The target was a DUF3168 domain-containing protein from Sphingomonadaceae, possibly a single domain of it.

Target sequence: MIAQAPIVARLLAAGFNHAEGVLEFAGLSEAPRVSPALFVVPERESAGANTLGAGAVDQKITEIFNVVVVVRTERRPGAVNEALGEAIGAVETALAGWMHPDASSHCQIAGGRLLSTDGQRVAWAMSFSVSRHFRKVSQ

Starting nanobody, numbered sequentially along the chain: EVQLVESGGGLVQPGGSLRLSCAASGGTIEGNFVGWFRQAPGKEREFVAAINAGFGLTAYADSVKGRFTISADNSKNTAYLQMNSLKPEDTAVYYCAKISFLFEFDWGQGTLVTVSS

The predicted pose of the binder on its target:
Amino acid sequence: MIAQAPIVARLLAAGFNHAEGVLEFAGLSEAPRVSPALFVVPERESAGANTLGAGAVDQKITEIFNVVVVVRTERRPGAVNEALGEAIGAVETALAGWMHPDASSHCQIAGGRLLSTDGQRVAWAMSFSVSRHFRKVSQ
Amino acid sequence: EVQLVESGGGLVQPGGSLRLSCAASGGTIEGNFVGWFRQAPGKEREFVAAINAGFGLTAYADSVKGRFTISADNSKNTAYLQMNSLKPEDTAVYYCAKISFLFEFDWGQGTLVTVSS
């Protein structure tokens, strides 16, 4: 699993005032007052076929992680959708095409989905994929 | 509106084990954190453990790591807290909560755990 800290650092460098790992979310007793609030959430890994023989290993590992975007507004309810769209665009600009230090591929958009909404707040999951290689020579 | 019912509390000797359950109705726990919190007499409520089964994630307070295990069964809409190696300091009312990514908390009524000789 690639490290979450470089993802958090990239989002903060892009100008977001809040980005945290998911463990910080689980320990919170109240909502952050900053909007947008971003949470980096690992999801899964999958391994491709080994491309080597004779006990040597070279496998591509595809990793999926999410950035959960939580947006709220004190303006009219429709304004939350505009703020969400702006936050999504900014996260895409920060991460799409970016090379994570542990990855062997650039970060790619993998999807998005609504998690929850109450009309003035929304939580949206943005999914990204990166690849790395596991390599071991035969011994 | 989700309703949460805790069960499994009781009296146990130090070093003993208990398993708490948190059954949800009126909504799903999938996609949210389900957490356990506890409150000893005269103290503030404190975080114990949380799980988000949709993301395969667990978190634990340092005081319970290695002794407590949180799990979920989405088909039963239920979260569990397996408590091993119990200490007198673990004595508290244990509360289950559903915590959305919007930081909305739905609380259960609590179950008492007493650890004493």
């Amino acid at each position: 699993m690639i490290a979450q800290a470089p993802i958090v650092a990239r989002l903060l460098a892009a100008g977001f005032n809040h980005a945290e790992g998911v463990l910080e979310f689980a320990g919170l007793s109240e909502a952050p007052r900053v909007s947008p609030a971003l949470f980096v959430v690992p999801e899964r890994e999958s391994a491709g076929a080994n491309t080597l023989g004779a006990g040597a290993v070279d496998q591509k590992i595809t990793e999926i992680f999410n950035v959960v975007v939580v947006v709220r507004t004190e303006r009219r309810p429709g304004a939350v959708n505009e703020a969400l769209g702006e936050a999504i665009g900014a996260v895409e600009t920060a991460l799409a095409g970016w090379m994570h230090p542990d990855a062997s591929s650039h970060c790619q958009i993998a999807g998005g989905r609504l998690l929850s909404t109450d009309g003035q707040r929304v939580a949206w999951a943005m999914s990204f994929s990166v690849s790395r290689h596991f390599r071991k020579v035969s011994q | 509106e989700v309703q949460l019912v805790e069960s499994g509390g009781g009296l146990v000797q130090p070093g003993g084990s208990l398993r708490l359950s948190c059954a949800a109705s009126g909504g799903t726990i999938e996609g949210n954190f389900v957490g356990w919190f506890r409150q000893a007499p005269g103290k503030e409520r404190e975080f114990v453990a949380a799980i988000n089964a949709g993301f395969g994630l667990t978190a634990y307070a340092d005081s319970v790591k290695g002794r407590f295990t949180i799990s979920a069964d989405n088909s039963k809409n239920t979260a569990y807290l397996q408590m091993n190696s119990l200490k007198p300091e673990d004595t508290a009312v244990y509360y289950c909560a559903k915590i959305s990514f919007l930081f909305e908390f739905d609380w259960g009524q609590g179950t008492l755990v007493t650890v004493s000789s």

All structures and outcomes described here are unverified predictions from a structural model, not measurements.

## Design 1: positions 56 and 99

The first design combined G56→R in the nanobody's CDR2 with I99→K in CDR3. G56 had no steady contact with the target, and I99 only grazed the target's helical residue F25.

The variant was predicted to bind more weakly, so the starting design stood. It could not be placed reliably on the target, and no contacts were available to explain the loss.

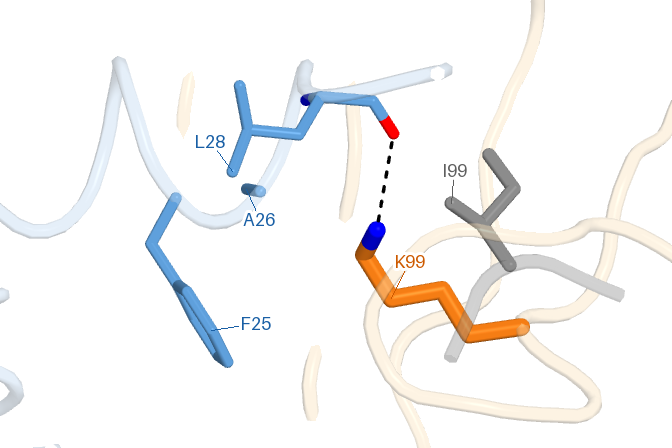
I99→K near target F25, A26 and L28, with the old side chain in gray, the new one in orange and the target's residues in blue. Dashes in these pictures mark polar contacts in a single prediction; some don't hold up in repeat predictions, and the text doesn't count them.

## Design 2: positions 99 and 100

Here I99→K was paired with S100→T. Both original CDR3 residues lay at the fringe of target F25.

This design was expected to be a weaker binder than the start and was set aside. Its binding mode was also uncertain, and the effects of the lysine and the threonine could not be separated.

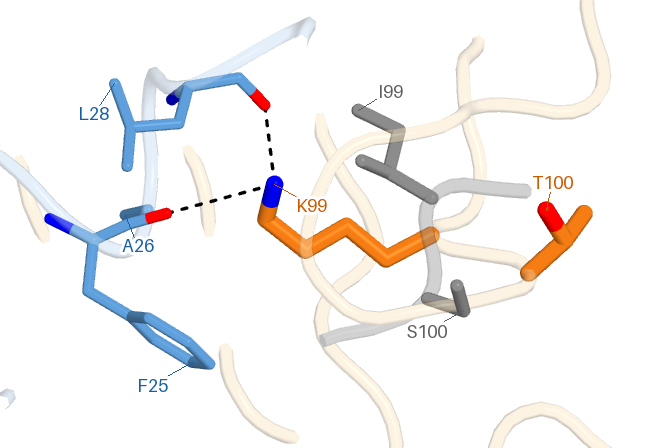
I99→K and S100→T beside target F25, A26 and L28.

## Design 3: position 57 and the end of CDR3

The replacements were L57→E, F103→N, E104→D and F105→T. L57 had rested on target V22 and P42, and F103 on F25, L28, E30, A31, P32 and F39. Binder E104 formed a salt bridge with target R121 but lay near the like-charged D118, while F105 touched target S29.

Predicted binding was about unchanged, and the starting design remained the best so far. No dependable pose emerged. That so much hydrophobic surface could go without a penalty hinted that these starting contacts contributed little.

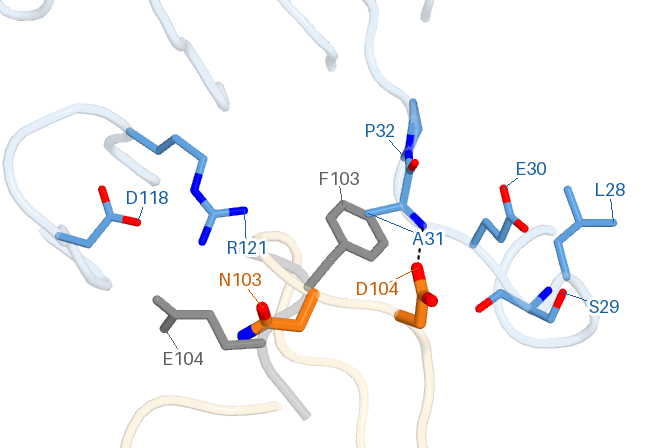
F103→N and E104→D with target residues L28 to P32, D118 and R121.

## Design 4: CDR1 and CDR3

This design carried G31→T, I99→K, L102→F and F103→S. G31, in CDR1, had no lasting contact, I99 brushed target F25, and F103 covered F25, F39 and the loop around A31. L102 lay against target S116, T117, R121 and V122, its backbone hydrogen-bonded to R121.

The design was predicted to bind more tightly, and all four replacements were carried forward. F102 kept the hydrogen bond and reached target V70 and A123, K99 settled against F25, S103 only skimmed A31, and T31 made no steady contact. Binder E104 was no longer near target D118 and bonded to the backbone of A31, while binder F55 gained target A125.

The larger ring at 102 plausibly covered the hydrophobic strand surface better, though no replacement was isolated. K99 had appeared in two unfavorable designs, so its value may have depended on its neighbors.

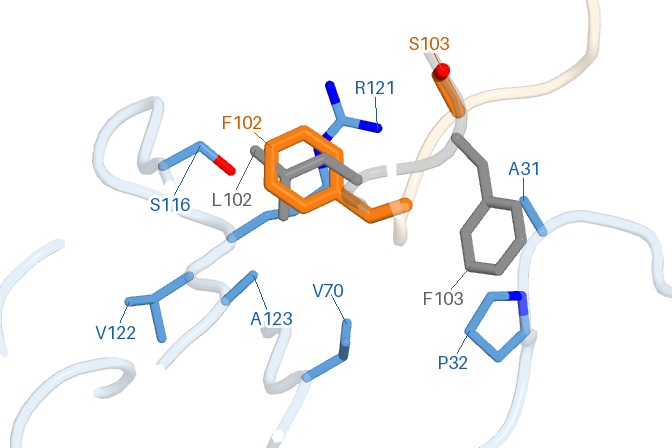
L102→F and F103→S among target A31, P32, V70, S116 and R121 to A123.

## Design 5: positions 101 and 102

F101→L and F102→V exchanged adjacent CDR3 rings for aliphatic groups. F101 had contacted target F25, F39, V41, V68 and L115, and F102 spanned V70, S116 and R121 to A123.

A much weaker binder was expected, and design 4 remained the best so far. The model found no convincing pose. The smaller side chains probably could not fill the space the rings had occupied.

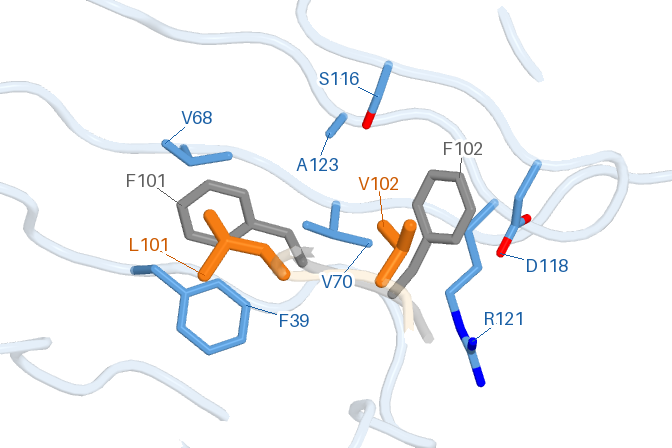
F101→L and F102→V against target F39, V68, V70, S116, D118, R121 and A123.

## Design 6: positions 55 and 101

F55→W enlarged a CDR2 residue that sat on target V41, N66, L115 and A125. F101→I altered its neighbor on that surface, which also touched V41 and L115.

The pair was predicted to bind far more weakly than design 4 and was dropped. With no trustworthy placement, the cause was open: tryptophan may have been too bulky, or isoleucine a poor substitute for a flat ring.

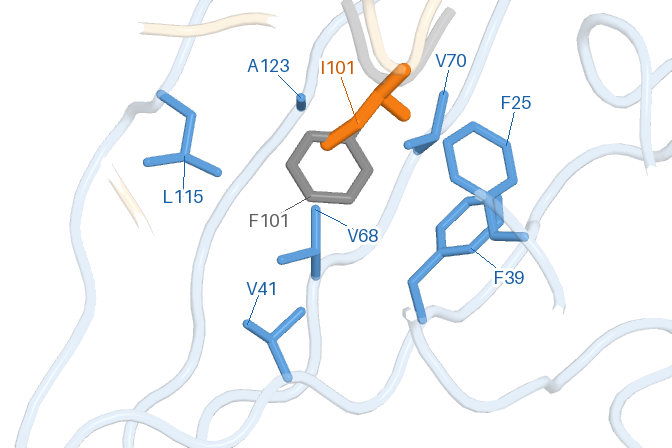
F101→I with target F25, F39, V41, V68, V70, L115 and A123.

## Design 7: positions 99 and 103

K99→L and S103→I made CDR3 more hydrophobic. The lysine had leaned on target F25, and the serine had lightly met target A31.

The result was expected to be a weaker binder, leaving design 4 in place. Its pose was unresolved, but adding hydrophobic groups beside this helix and loop did not appear sufficient to help.

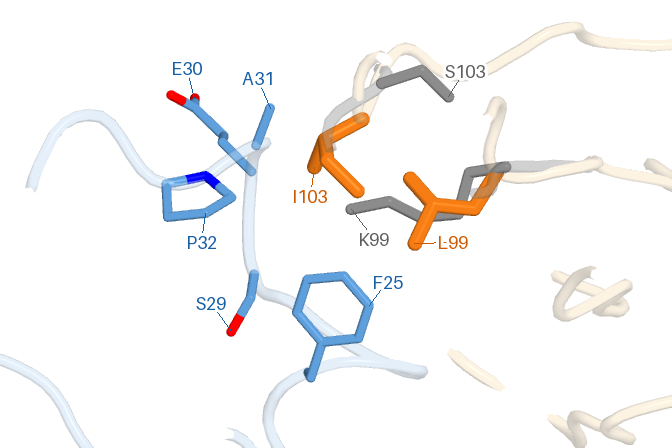
K99→L and S103→I laid onto the earlier design's pose, near target F25 and S29 to P32.

## Design 8: positions 99 and 105

K99→A shortened the side chain lying on target F25. It came with F105→P, at a residue in slight contact with target A26 and S29.

Binding was predicted to be weaker than for design 4, and neither replacement was kept. No reliable complex was obtained. Alanine may have left F25 uncovered, or proline may have constrained CDR3 unfavorably.

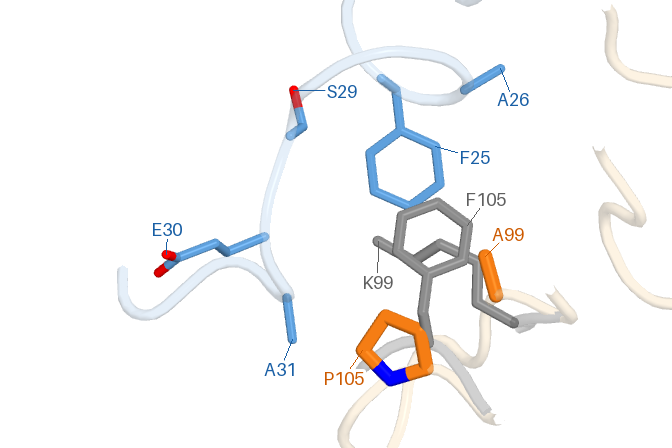
K99→A and F105→P laid onto the earlier design's pose, near target F25, A26 and S29 to A31.

## Design 9: positions 55 and 57

F55→L and L57→Y moved the aromatic ring along CDR2. F55 had touched target V41, N66, L115 and A125, and L57 had touched V22, V41 and P42.

This design was predicted to bind much more tightly and became the best so far. L55 exchanged target A125 for V68 and gained a backbone hydrogen bond to N66. Y57 retained the old contacts and hydrogen-bonded to the backbone of target L23. Elsewhere, binder T31 reached target L115, binder F33 shifted from A26 to L28, and framework F37 met F25, while binder F101 lost F25 and V41.

The smaller leucine may have let CDR2 sit closer to the strands, with tyrosine adding a polar anchor. Their separate shares were unknown.

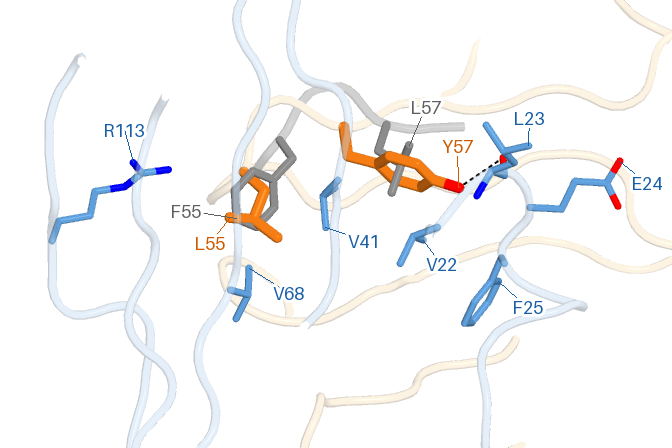
F55→L and L57→Y with target V22 to F25, V41, V68 and R113.

## Design 10: positions 55 and 59

L55→I changed the branching of the residue on target V41, N66, V68 and L115. A59→F enlarged a CDR2 residue that just reached target L23.

The design was expected to be a weaker binder than design 9 and was not retained. I55 kept the backbone hydrogen bond but no longer nestled against target N66 and V68. F59 met target L23 and E24, and binder Y57 shifted from P42 toward L23 and F25. Binder F101 and F102 lost target L115 and T117, respectively. The new peripheral contacts apparently did not repay the losses on the strands.

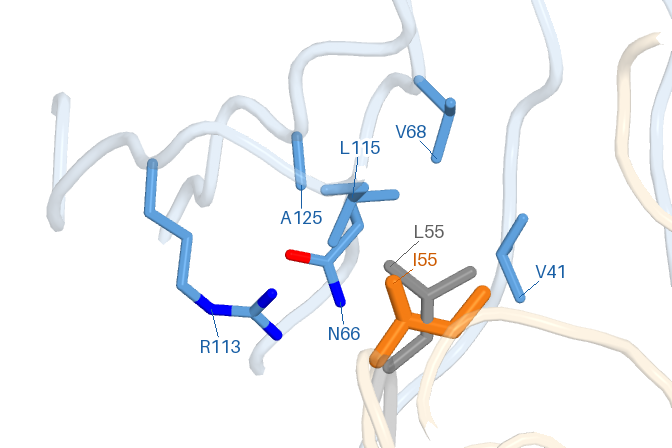
L55→I beside target V41, N66, V68, R113, L115 and A125.

## Design 11: CDR2 and the end of CDR3

The replacements were N52→H, Y57→S, E104→G and F105→P. N52 had no stable contact, and Y57 lay over target V22, V41 and P42 while bonding to L23. Binder E104 was against the like-charged target E30, and F105 against target F25.

The combination was predicted to bind more weakly, so design 9 stood. H52 reached target L115 and S57 bonded to the backbone of P42, but G104 and P105 made only glancing contacts. Binder L55 lost its hold on target N66, and binder T31 slid from L115 to S116. Removing two aromatic rings likely outweighed any relief of charge repulsion.

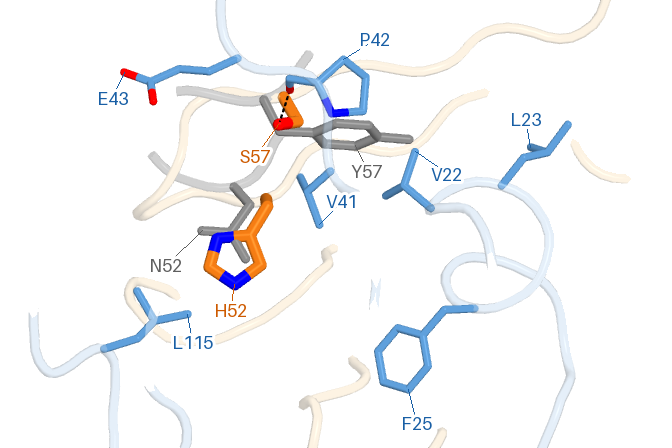
Y57→S and N52→H with target V22, L23, F25, V41 to E43 and L115.

## Design 12: positions 52 and 54

N52→H was now paired with G54→A. N52 had no steady target partner, while the backbone of G54 hydrogen-bonded to target R113.

A stronger binder than design 9 was expected, and this became the best design so far. H52 lay against target L115 and A54 preserved the hydrogen bond, although binder A97 lost contact with target F25. The histidine ring may have added useful coverage and alanine may have stiffened the loop, but neither was tested alone.

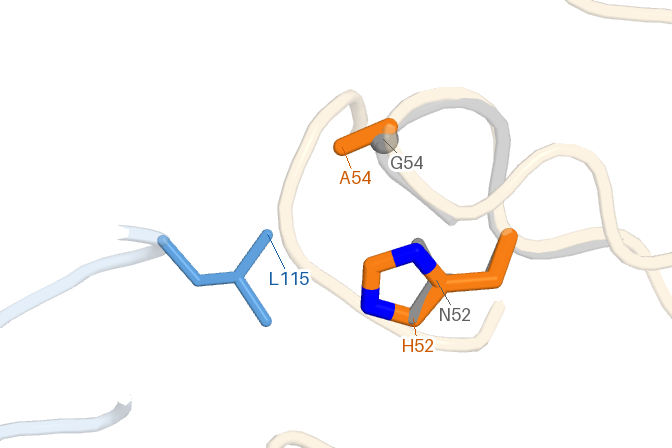
G54→A and N52→H near target L115.

## Design 13: positions 57, 101, 102 and 104

This design combined Y57→T, F101→W, F102→V and E104→N. Y57 had covered target V22, V41 and P42, and F101 had covered F39, V68, V70 and L115. F102 stretched over target V70, S116 to D118 and R121 to A123, and E104 touched E30 and bonded to A31.

It was predicted to bind far more weakly than design 12 and was discarded. T57 kept only target V41, and V102 only R121 and V122, without the backbone hydrogen bond. W101 spread to target F25, V41 and A123 but left V70, and N104 kept the A31 bond. Binder H52 lost target L115, while L55 lost V68 and its bond to N66. As in design 5, valine seemed too small for position 102, though the other replacements could have contributed.

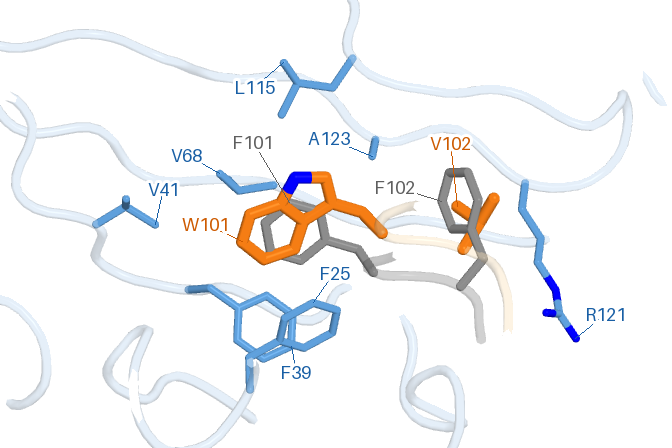
F101→W and F102→V among target F25, F39, V41, V68, L115, R121 and A123.

## Design 14: positions 56 and 101

G56→P altered a CDR2 residue that brushed target P42 and E43. F101→W enlarged the ring on target F39, V68, V70 and L115.

The variant was expected to be a weaker binder, and design 12 stayed. W101 kept those contacts and added target A123, and P56 pressed on E43. However, binder H52 lost target L115, and the backbone bond of L55 switched from N66 to R113. Both tryptophan-101 designs lost the same L115 and N66 interactions, suggesting that the larger ring displaced CDR2.

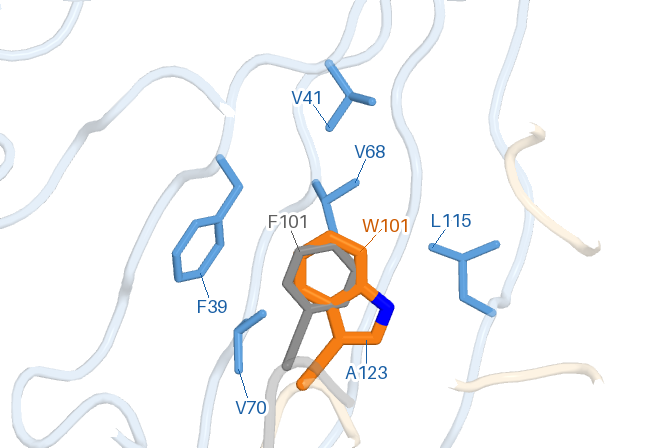
F101→W with target F39, V41, V68, V70, L115 and A123.

## Design 15: positions 35 and 55

G35→V added bulk at a CDR1 position without steady target contact. L55→I again changed the residue on target V41, N66, V68 and L115.

Predicted binding was weaker than for design 12, and both replacements were dropped. V35 only grazed target A26. I55 lost V68 and N66, this time including the hydrogen bond. The resemblance to design 10 suggested that branching next to the backbone fitted this site poorly.

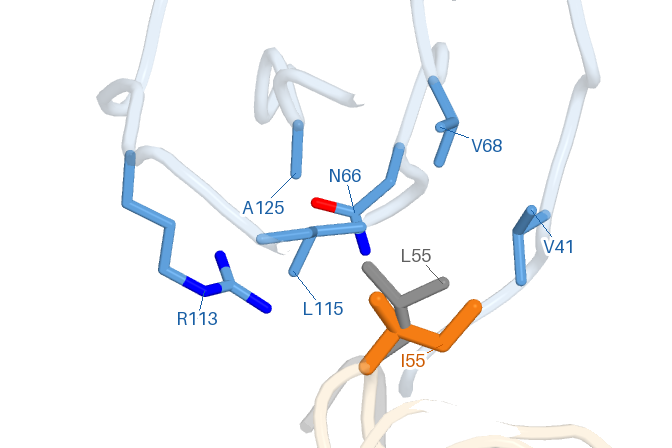
L55→I against target V41, N66, V68, R113, L115 and A125.

## Design 16: positions 55 and 101

L55→F restored the original ring at the residue bonded to target N66. F101→K put a charge where phenylalanine had met target F39, V68, V70 and L115.

This design was predicted to bind much more weakly than design 12 and was not kept. It had no credible pose. Burying a charge among hydrophobic residues was a likely cost, as was giving up the fit of leucine at 55.

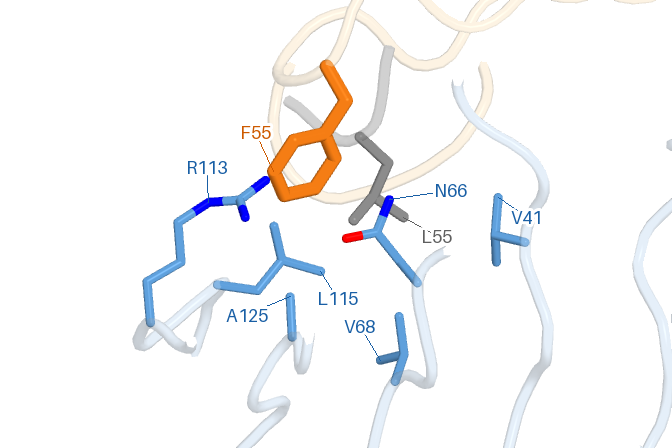
L55→F laid onto the earlier design's pose, with target V41, N66, V68, R113, L115 and A125.

## The resulting design

Design 12 was the best overall. It was predicted to bind far more tightly than the start, with moderate confidence in its modelled interface. It carried G31→T, N52→H, G54→A, F55→L, L57→Y, I99→K, L102→F and F103→S.

Final sequence: EVQLVESGGGLVQPGGSLRLSCAASGGTIETNFVGWFRQAPGKEREFVAAIHAALGYTAYADSVKGRFTISADNSKNTAYLQMNSLKPEDTAVYYCAKKSFFSEFDWGQGTLVTVSS

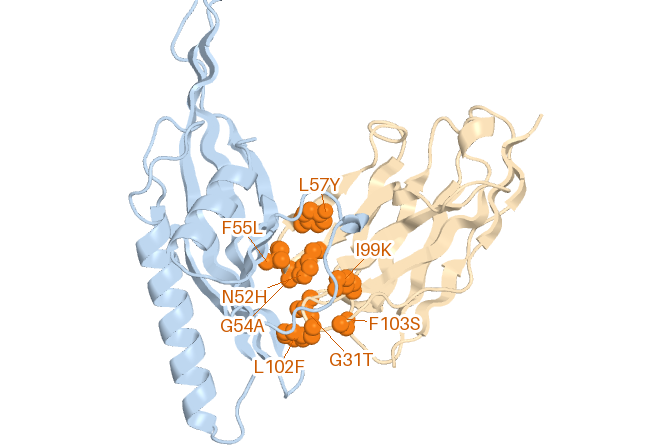
The final complex, with the target in pale blue, the binder in pale orange and the side chains that differ from the start as orange spheres.

## What the target wants from a binder

The predictions favored well-fitted hydrophobic coverage of the target's strands. That meant phenylalanine at binder 101, over target F39, V68, V70 and L115, and at 102, over V70 and the strands around R121. In CDR2 they favored leucine at 55, tyrosine at 57 over target V22, V41 and P42, and histidine at 52 against L115, together with alanine at 54. The backbones of binder 54, 55 and 102 bonded to target R113, N66 and R121, respectively. Target F25 formed a second focus, surrounded by binder F33, F37, F47, A50, K99 and F105.

The predictions disfavored designs with smaller, larger or charged residues at binder 101, valine at 102, isoleucine or tryptophan at 55, serine or threonine in place of Y57, or proline at 56 or 105. Because replacements always came in groups, these preferences remained inferences. Overall, the modelled gains came with broader coverage that kept the backbone hydrogen bonds, while extra bulk that disturbed neighboring contacts went unrewarded.